Antibody substitutions against an ankyrin repeat protein

Look first at a tyrosine on a loop of our target, an ankyrin repeat domain-containing protein from Gammaproteobacteria. Both chains of our binder, an antibody Fv, gather around it.

The target: MIGHKWKEYGFDRLFDAVLFSPELVPTMIKDEPELLKCENYAGETVLQFFSLEGKLDIVDLLLQCGAVADEWSIYFASEMGHLDVILMLFESGGVPNVRACKNAFMRSNPKKFKAKQMRKLFNSYGYEWRPKSLHEL

The starting design: VH: EVQLVQSGAEVKKPGSSVKVSCKASGGTFSSYLYSWVRQAPGQGLEWMGVINPLKDFTNYAQKFQGRVTITADESTSTAYMELSSLRSEDTAVYYCARHSKGYDSRFSWGQGTLVTVSS VL: NFMLTQPHSVSESPGKTVTISCTRSSGNFRFYYAQWYQQRPGSAPTTVIYENNKRPSGVPDRFSGSIDSSSNSASLTISGLKTEDEADYYCQSVDFDEGVVVFGGGTKLTVL

In silico complex, binder last:
């Protein structure tokens, strides 16, 4: 049971560690790099999960341990408007699907100031973010 | 203000299949997860499986593996659950439920669909 | 996989407080967030608690939820019991690995 459970629960093991034992995470990932690719019941990696949740210190830890700033992580951080996480993902070399990120973010009808901040962030990294339609301001 | 509207009650014979639909409104269809949960008369809630339409990802409870198929059609905002090789013990109310990703995994439930399997 | 164990039934008098427990039954696995559902006869379940202790709009503040990490359990507490609270209550959590959703067996609350 124990050995089979560990392979079956790779997401949960890394998830628990980043929350309760973050000092162990670098060694865990060094020993089992595949933990970074394990997915939960929704098909999300631990990096994607915490990008959605806006947990900057956990995202930073995972990136320092070799997690790839993938398009899904940027998408989920964008959907929830986590500017600090998006910035960190861009600094780690992440490349967004700009249209997908914009559409995901705008679904929540964000306040105009927040939408301006998101647009400026993407534009500052050279990613073209335009208003949704020609008559949209 | 999510609304999940399921297809109507069905009476089926043993050995046949049933396909229940769940039309979602409120929000973008593919931004959510859709689970199917059944409840036999007088019994508790039994999770059958989930689809993540955005990532084209499904996962099924082991008990139903091989008999259940969950699909989604983004163009109609509809999730489907098909259960094959029906037996009398599959008589239950079948619920669809929408839930978010991340920590907020609370279920928003459809009205339920009674499937009766009898000879 | 793990199970969520609830008492089969609980009862208490109007105006009193009841607590319904939900305990993980297997080894080293812990819940990360618990949801609680109320189900009246003939109706679909409705959420009364999500993310351990949050209430959806319209749910009275006499419904509260908590987690005890040391005992690996969740609790639904209903204070100021009313006869309308008589229902079945289910806890639920997600096993993030392997992609399963786990429901407790349900607790029938009787208000006497």
């Amino acid at each position: 049971m124990i050995g089979h459970k560990w392979k079956e629960y790779g997401f949960d093991r890394l998830f628990d560690a980043v929350l309760f034992s973050p000092e162990l995470v670098p060694t865990m990932i060094k020993d089992e790099p595949e933990l970074l690719k394990c997915e939960n019941y929704a098909g999300e990696t631990v990096l994607q999960f915490f990008s959605l949740e806006g947990k900057l210190d956990i995202v930073d830890l995972l990136l320092q341990c070799g997690a790839v700033a993938d398009e899904w992580s940027i998408y989920f951080a964008s959907e929830m408007g986590h500017l600090d996480v998006i910035l960190m993902l861009f600094e780690s070399g992440g490349v967004p699907n700009v249209r997908a990120c914009k559409n995901a973010f705008m679904r929540s009808n964000p306040k105009k100031f927040k939408a301006k901040q998101m647009r400026k962030l993407f534009n500052s990294y050279g990613y073209e973010w335009r208003p949704k339609s020609l008559h949209e301001l | 203000e999510v609304q999940l509207v399921q297809s109507g009650a069905e009476v089926k014979k043993p050995g046949s299949s049933v396909k229940v639909s769940c039309k979602a409104s409120g929000g973008t269809f593919s931004s959510y997860l859709y689970s199917w949960v059944r409840q036999a008369p007088g019994q508790g809630l039994e999770w059958m499986g989930v689809i993540n339409p955005l990532k084209d990802f499904t996962n099924y409870a082991q008990k139903f593996q091989g008999r259940v198929t969950i699909t989604a059609d983004e163009s109609t905002s509809t999730a489907y659950m098909e259960l094959s090789s029906l037996r009398s013990e599959d008589t239950a109310v079948y619920y669809c439920a929408r839930h978010s990703k991340g920590y907020d995994s609370r279920f928003s439930w459809g009205q339920g669909t009674l499937v009766t399997v009898s000879s | 996989n793990f199970m969520l164990t609830q008492p089969h039934s609980v009862s208490e008098s109007p105006g009193k407080t009841v607590t319904i427990s939900c305990t993980r039954s297997s080894g080293n696995f812990r819940f990360y967030y618990a949801q609680w559902y109320q189900q009246r006869p003939g109706s679909a379940p409705t959420t009364v608690i999500y993310e351990n202790n949050k209430r959806p709009s319209g749910v009275p503040d006499r419904f509260s939820g908590s987690i005890d990490s040391s005992s690996n359990s969740a609790s639904l507490t209903i204070s100021g019991l009313k006869t309308e609270d008589e229902a079945d209550y289910y806890c639920q959590s997600v096993d993030f690995d392997e992609g399963v959703v786990v429901f407790g067996g349900g607790t029938k609350l009787t208000v006497l």

That tyrosine is target Tyr41, with each chain numbered sequentially, not by an antibody convention. Nearby, the target's helices offer aromatic residues, including Phe15 and Phe49, and acidic ones, including Asp12 and Asp16. All the structures and binding effects here are computed, and experiments would have to confirm them. Each round starts from the baseline, our best design so far.

1. Heavy-chain G102Y with light-chain E98N leaves the predicted hold on the target far looser than the baseline's. The glycine, in CDR-H3, lies just within reach of target Glu44, Phe49, Leu52 and Glu53, while the CDR-L3 glutamate grazes target Tyr9. A tyrosine may not fit there, but the variant cannot be placed reliably, so that is an inference.

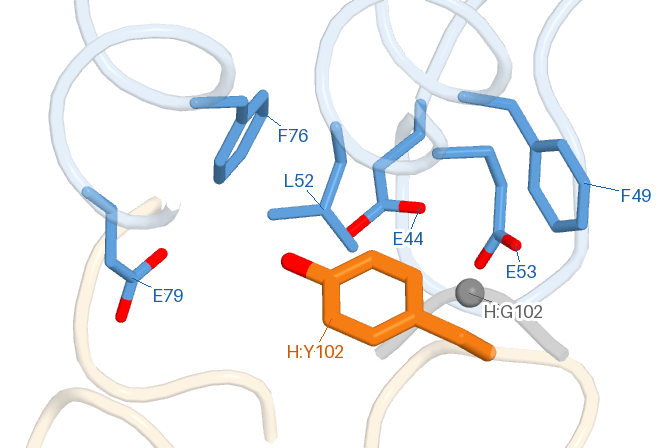
Heavy-chain G102Y, old side chain gray and new orange, with target Glu44, Phe49, Leu52 and Glu53 in blue. Each close-up shows one of several predicted models, with close polar atoms joined by dashes; the text counts only contacts that most of the models share.

2. For heavy-chain K101R with light-chain R30G, the prediction is impaired binding. The CDR-H3 lysine rests against target Glu44 and Phe76; the CDR-L1 arginine forms a salt bridge with target Asp16 and leans on Phe20. The new arrangement is uncertain, but glycine cannot supply those arginine contacts, a plausible cost.

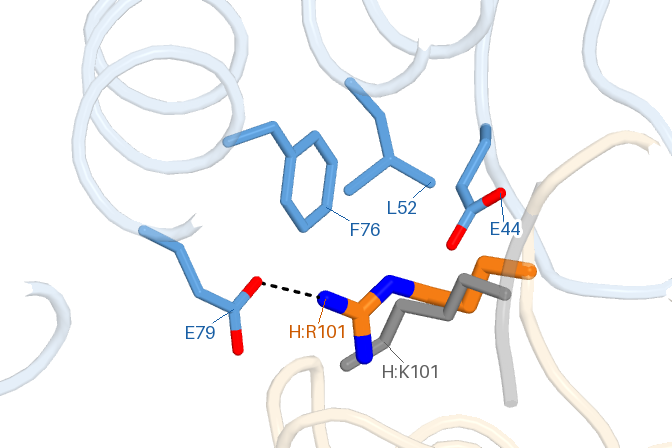
Heavy-chain K101R with target Glu44, Leu52, Phe76 and Glu79.

3. Should the binder carry heavy-chain Y103P and light-chain D97N, its affinity is expected to fall sharply. The CDR-H3 tyrosine nestles among target Phe15, Phe49 and Phe50, its backbone hydrogen-bonded to Glu53. The CDR-L3 aspartate lies along target residues 9 to 12. No dependable structure emerges, but proline lacks both the aromatic ring and a backbone NH, which could explain the loss.

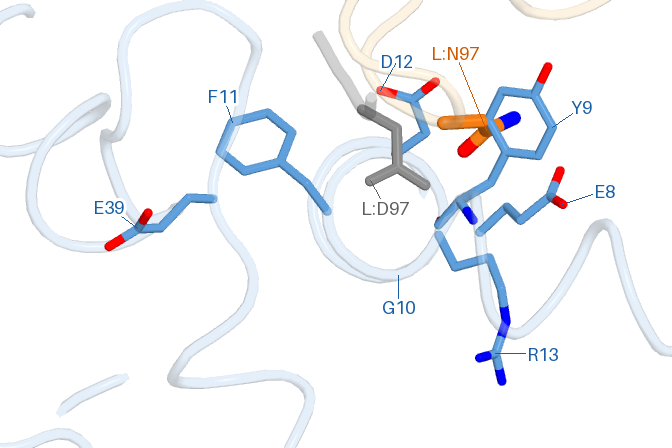
Light-chain D97N, laid onto the earlier design's pose, with target Tyr9, Gly10, Phe11 and Asp12.

4. Light-chain D95E comes in with essentially no predicted change from the baseline. Either acid at this CDR-L3 position sits near target Asp12, so any repulsion presumably persists. Light-chain Val101 loses contact with target Tyr41, and we stay with the starting design.

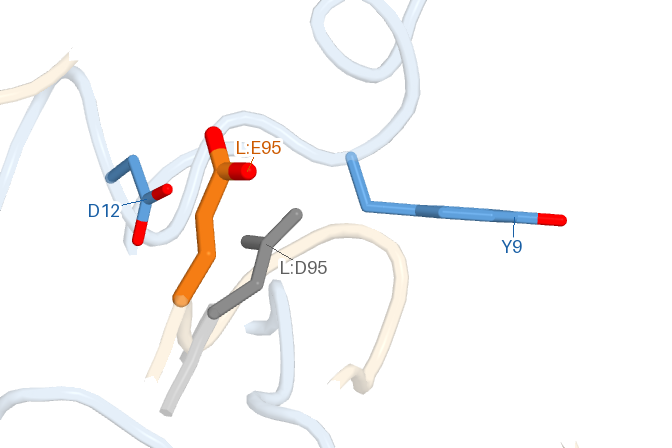
Light-chain D95E with target Tyr9 and Asp12.

5. With heavy-chain F57V and Y103K, affinity is estimated to be lower than the baseline's. Phe57, in CDR-H2, covers target Tyr41, Ala42 and Gly43, while heavy-chain Tyr103 occupies the target's phenylalanine cluster. Removing both rings probably sacrifices nonpolar contact, though the variant's placement is too uncertain to confirm it.

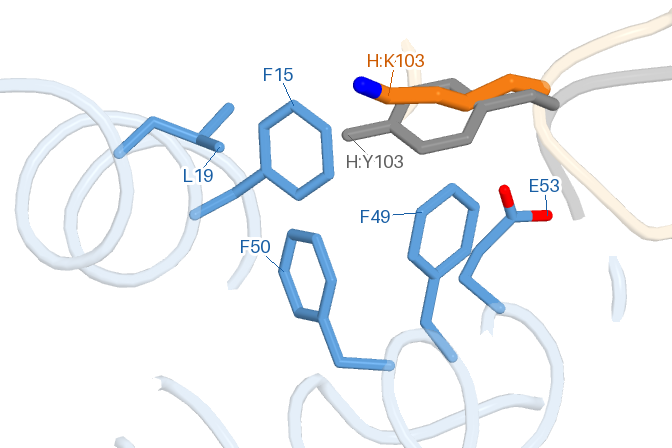
Heavy-chain Y103K with target Phe15, Phe49, Phe50 and Glu53.

6. Light-chain G99K makes the modelled hold tighter. The CDR-L3 glycine only brushes target Tyr41, whereas lysine lies against both Asn40 and Tyr41. Light-chain Phe31 also gains contact with target Phe15, although light-chain Phe96 loses its backbone hydrogen bond to target Tyr41. The long side chain probably helps by covering more of the loop, and we carry it forward.

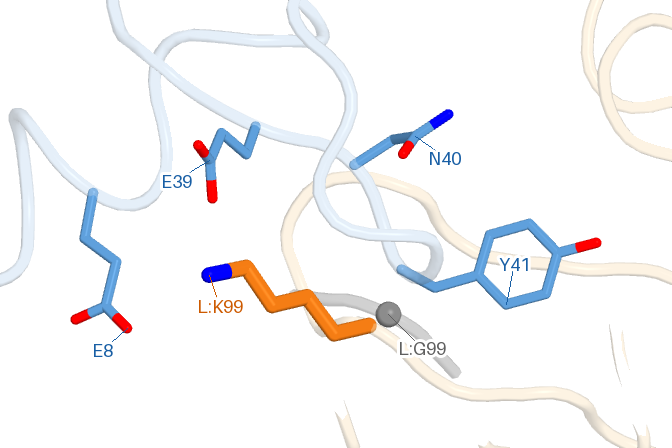
Light-chain G99K with target Glu8, Glu39, Asn40 and Tyr41.

7. For heavy-chain F57N with light-chain D97N, the calculation gives improved binding. Heavy-chain Asn57 trades the ring's packing for a hydrogen bond to the backbone of target Tyr41, and heavy-chain His99 gains a hydrogen bond to that tyrosine too. Light-chain Asn97 removes a negative charge beside target Asp12 and bonds to the target backbone at Glu8 and Phe11. Either substitution could be responsible; both join the baseline.

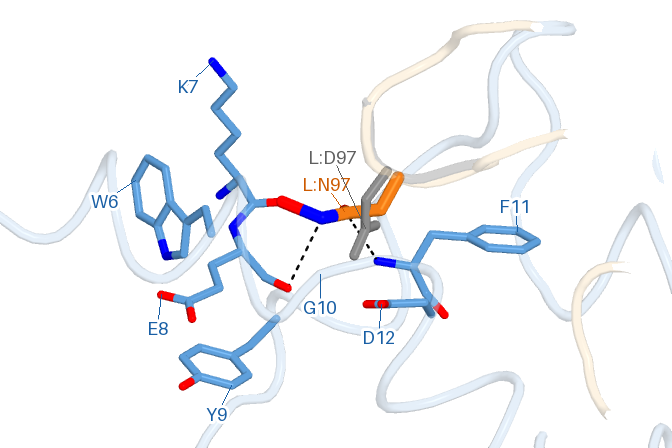
Light-chain D97N with target Glu8, Tyr9, Phe11 and Asp12.

8. Give the binder heavy-chain H99W and light-chain V100Y, and its predicted affinity drops steeply. In CDR-H3, tryptophan still meets target Tyr41 but lacks histidine's hydrogen bond; in CDR-L3, tyrosine hardly reaches it, just like the valine. Light-chain Val101 also loses target Tyr41, and heavy-chain Lys101 loses target Glu44. The added bulk may be unsettling its neighbours.

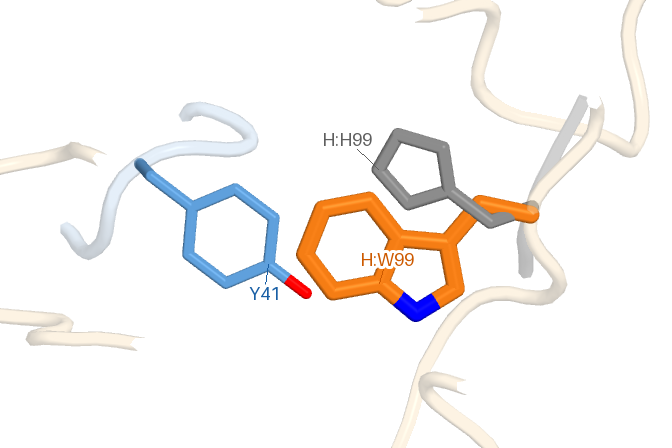
Heavy-chain H99W with target Tyr41.

9. Heavy-chain N57V with Y103K registers as a computed step back from the baseline. Valine cannot make asparagine's hydrogen bond to the target Tyr41 backbone. Lysine keeps target Phe15 and gains a salt bridge with Asp16, but gives up Phe49, Phe50 and Glu53. The new charge pair apparently cannot repay the combined losses.

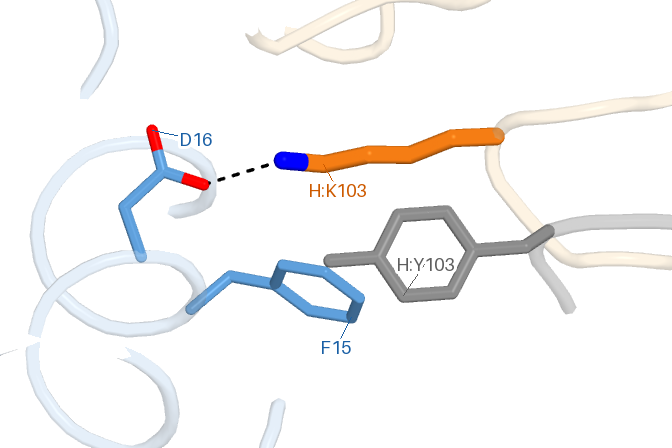
Heavy-chain Y103K, the old binder laid onto the new pose, with target Phe15 and Asp16.

10. The variant with heavy-chain K101V and light-chain F96H has an estimated affinity below the baseline's. Valine keeps lysine's contacts with target Glu44 and Leu52, without the charge. Histidine, in CDR-L3, loses phenylalanine's contact with target Phe49 and its backbone bond to Tyr41, which this baseline has regained. Heavy-chain Asn57 and His99 lose their hydrogen bonds to that tyrosine too, suggesting a less secure loop.

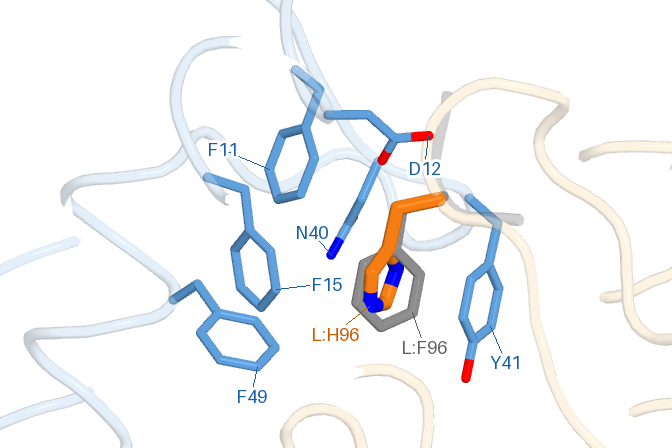
Light-chain F96H with target Phe11, Asn40, Tyr41 and Phe49.

11. Light-chain Y32R with F96I leaves the predicted hold about as it was. In CDR-L1, arginine replaces simple contact with target Asp12 by salt bridges to Asp12 and Asp16. Isoleucine stays against target Phe11 and Asn40 but loses Tyr41 and Phe49. Gain and loss may cancel, and neither substitution is kept.

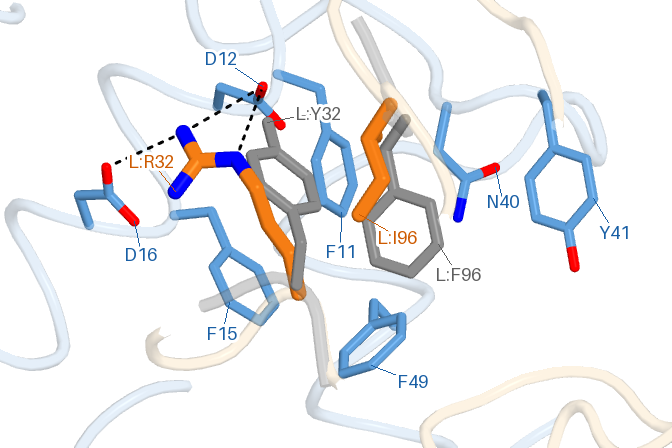
Light-chain F96I and Y32R with target Phe11, Asp12, Asp16 and Tyr41.

12. For light-chain F31I with N97D, the model predicts improved binding. Isoleucine, in CDR-L1, meets target Phe15, Asp16 and Phe20, just as phenylalanine does. The restored aspartate touches target Tyr9 and hydrogen-bonds to the backbone of Gly10, Phe11 and Asp12, perhaps offsetting the nearby like charge. We cannot divide the credit, and both go forward.

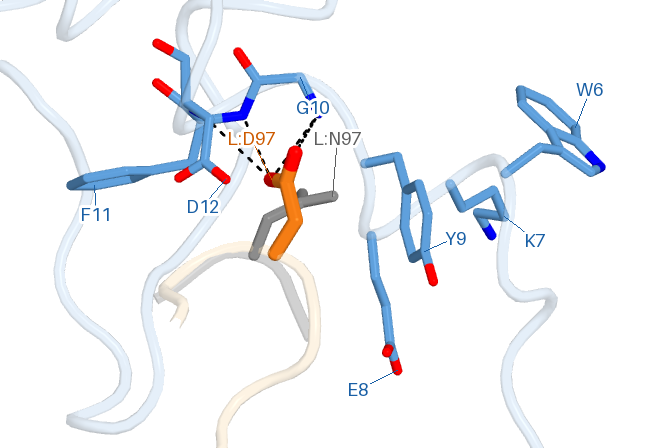
Light-chain N97D with target Tyr9, Gly10, Phe11 and Asp12.

13. Should the binder carry heavy-chain H99E and light-chain D95S, its affinity is expected to hold steady. Glutamate makes a hydrogen bond to target Tyr41 that histidine lacks in this baseline, and serine removes a like charge near target Asp12. Heavy-chain Lys101, however, loses target Glu44, possibly offsetting those changes. The baseline stands.

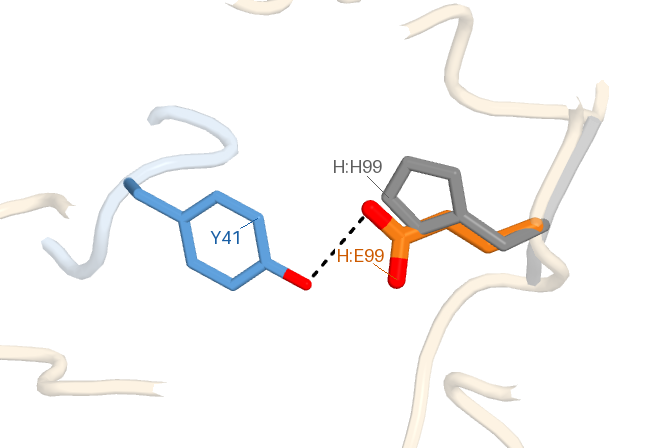
Heavy-chain H99E with target Tyr41.

14. Heavy-chain K101R with light-chain F96Y is computed to be about level with the baseline. Arginine exchanges target Leu52 for Phe76 and forms salt bridges with Glu44 and Glu79. Tyrosine preserves phenylalanine's contacts with target Phe11, Phe15, Asn40 and Tyr41. The contacts do not explain why the bridges bring no gain, and we keep neither substitution.

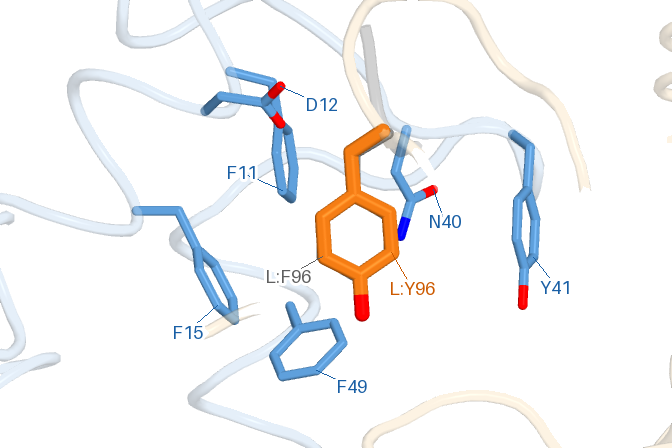
Light-chain F96Y with target Phe11, Phe15, Asn40 and Tyr41.

15. With heavy-chain T28V and light-chain I31Y, estimated affinity is lower than the baseline's. Valine, in CDR-H1, touches target Arg107 as threonine does, and tyrosine meets the same target Phe15, Asp16 and Phe20 as isoleucine. These unchanged partners leave the decline unexplained.

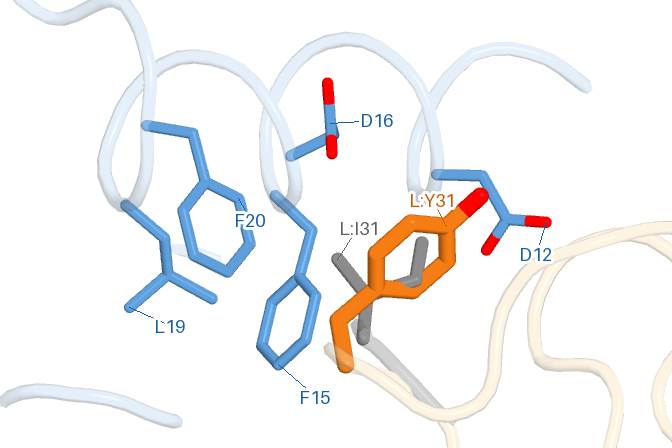
Light-chain I31Y with target Phe15, Asp16 and Phe20.

The best design overall is therefore that of round 12: VH: EVQLVQSGAEVKKPGSSVKVSCKASGGTFSSYLYSWVRQAPGQGLEWMGVINPLKDNTNYAQKFQGRVTITADESTSTAYMELSSLRSEDTAVYYCARHSKGYDSRFSWGQGTLVTVSS VL: NFMLTQPHSVSESPGKTVTISCTRSSGNFRIYYAQWYQQRPGSAPTTVIYENNKRPSGVPDRFSGSIDSSSNSASLTISGLKTEDEADYYCQSVDFDEKVVVFGGGTKLTVL

It carries heavy-chain F57N and light-chain F31I and G99K, with light-chain position 97 back at aspartate. It is predicted to bind far better than the start, and confidence in its modelled interface is moderate.

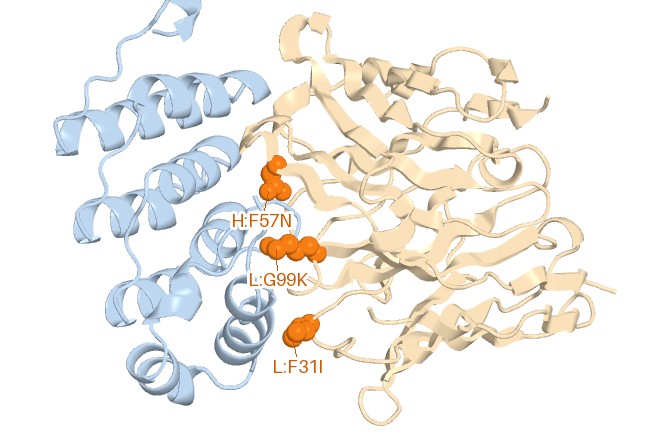
The final complex, target pale blue and binder pale orange, with heavy-chain F57N and light-chain F31I and G99K as orange spheres.

So what does this target want? Around its Tyr41 loop, the predictions favor close coverage and backbone hydrogen bonds. The clearest case is light-chain Lys99, which in the final design touches target Glu8 and Tyr41 and bonds to the backbone of Glu39 and Asn40. Heavy-chain Asn57 fits the same theme, though its evidence comes from paired substitutions.

On the target's aromatic surface, again judging from pairs, the predictions favor tyrosine at heavy-chain 103, phenylalanine or tyrosine at light-chain 96, and isoleucine at light-chain 31. They also favor keeping light-chain Arg30 opposite target Asp16, and a short hydrogen-bonding side chain, aspartate or asparagine, at light-chain 97.

They caution against bulky rings at heavy-chain 99 and 102 or light-chain 100, and against removing the ring at heavy-chain 103. Nor do they reward charge pairing by itself: no variant that adds a salt bridge is predicted to beat its baseline.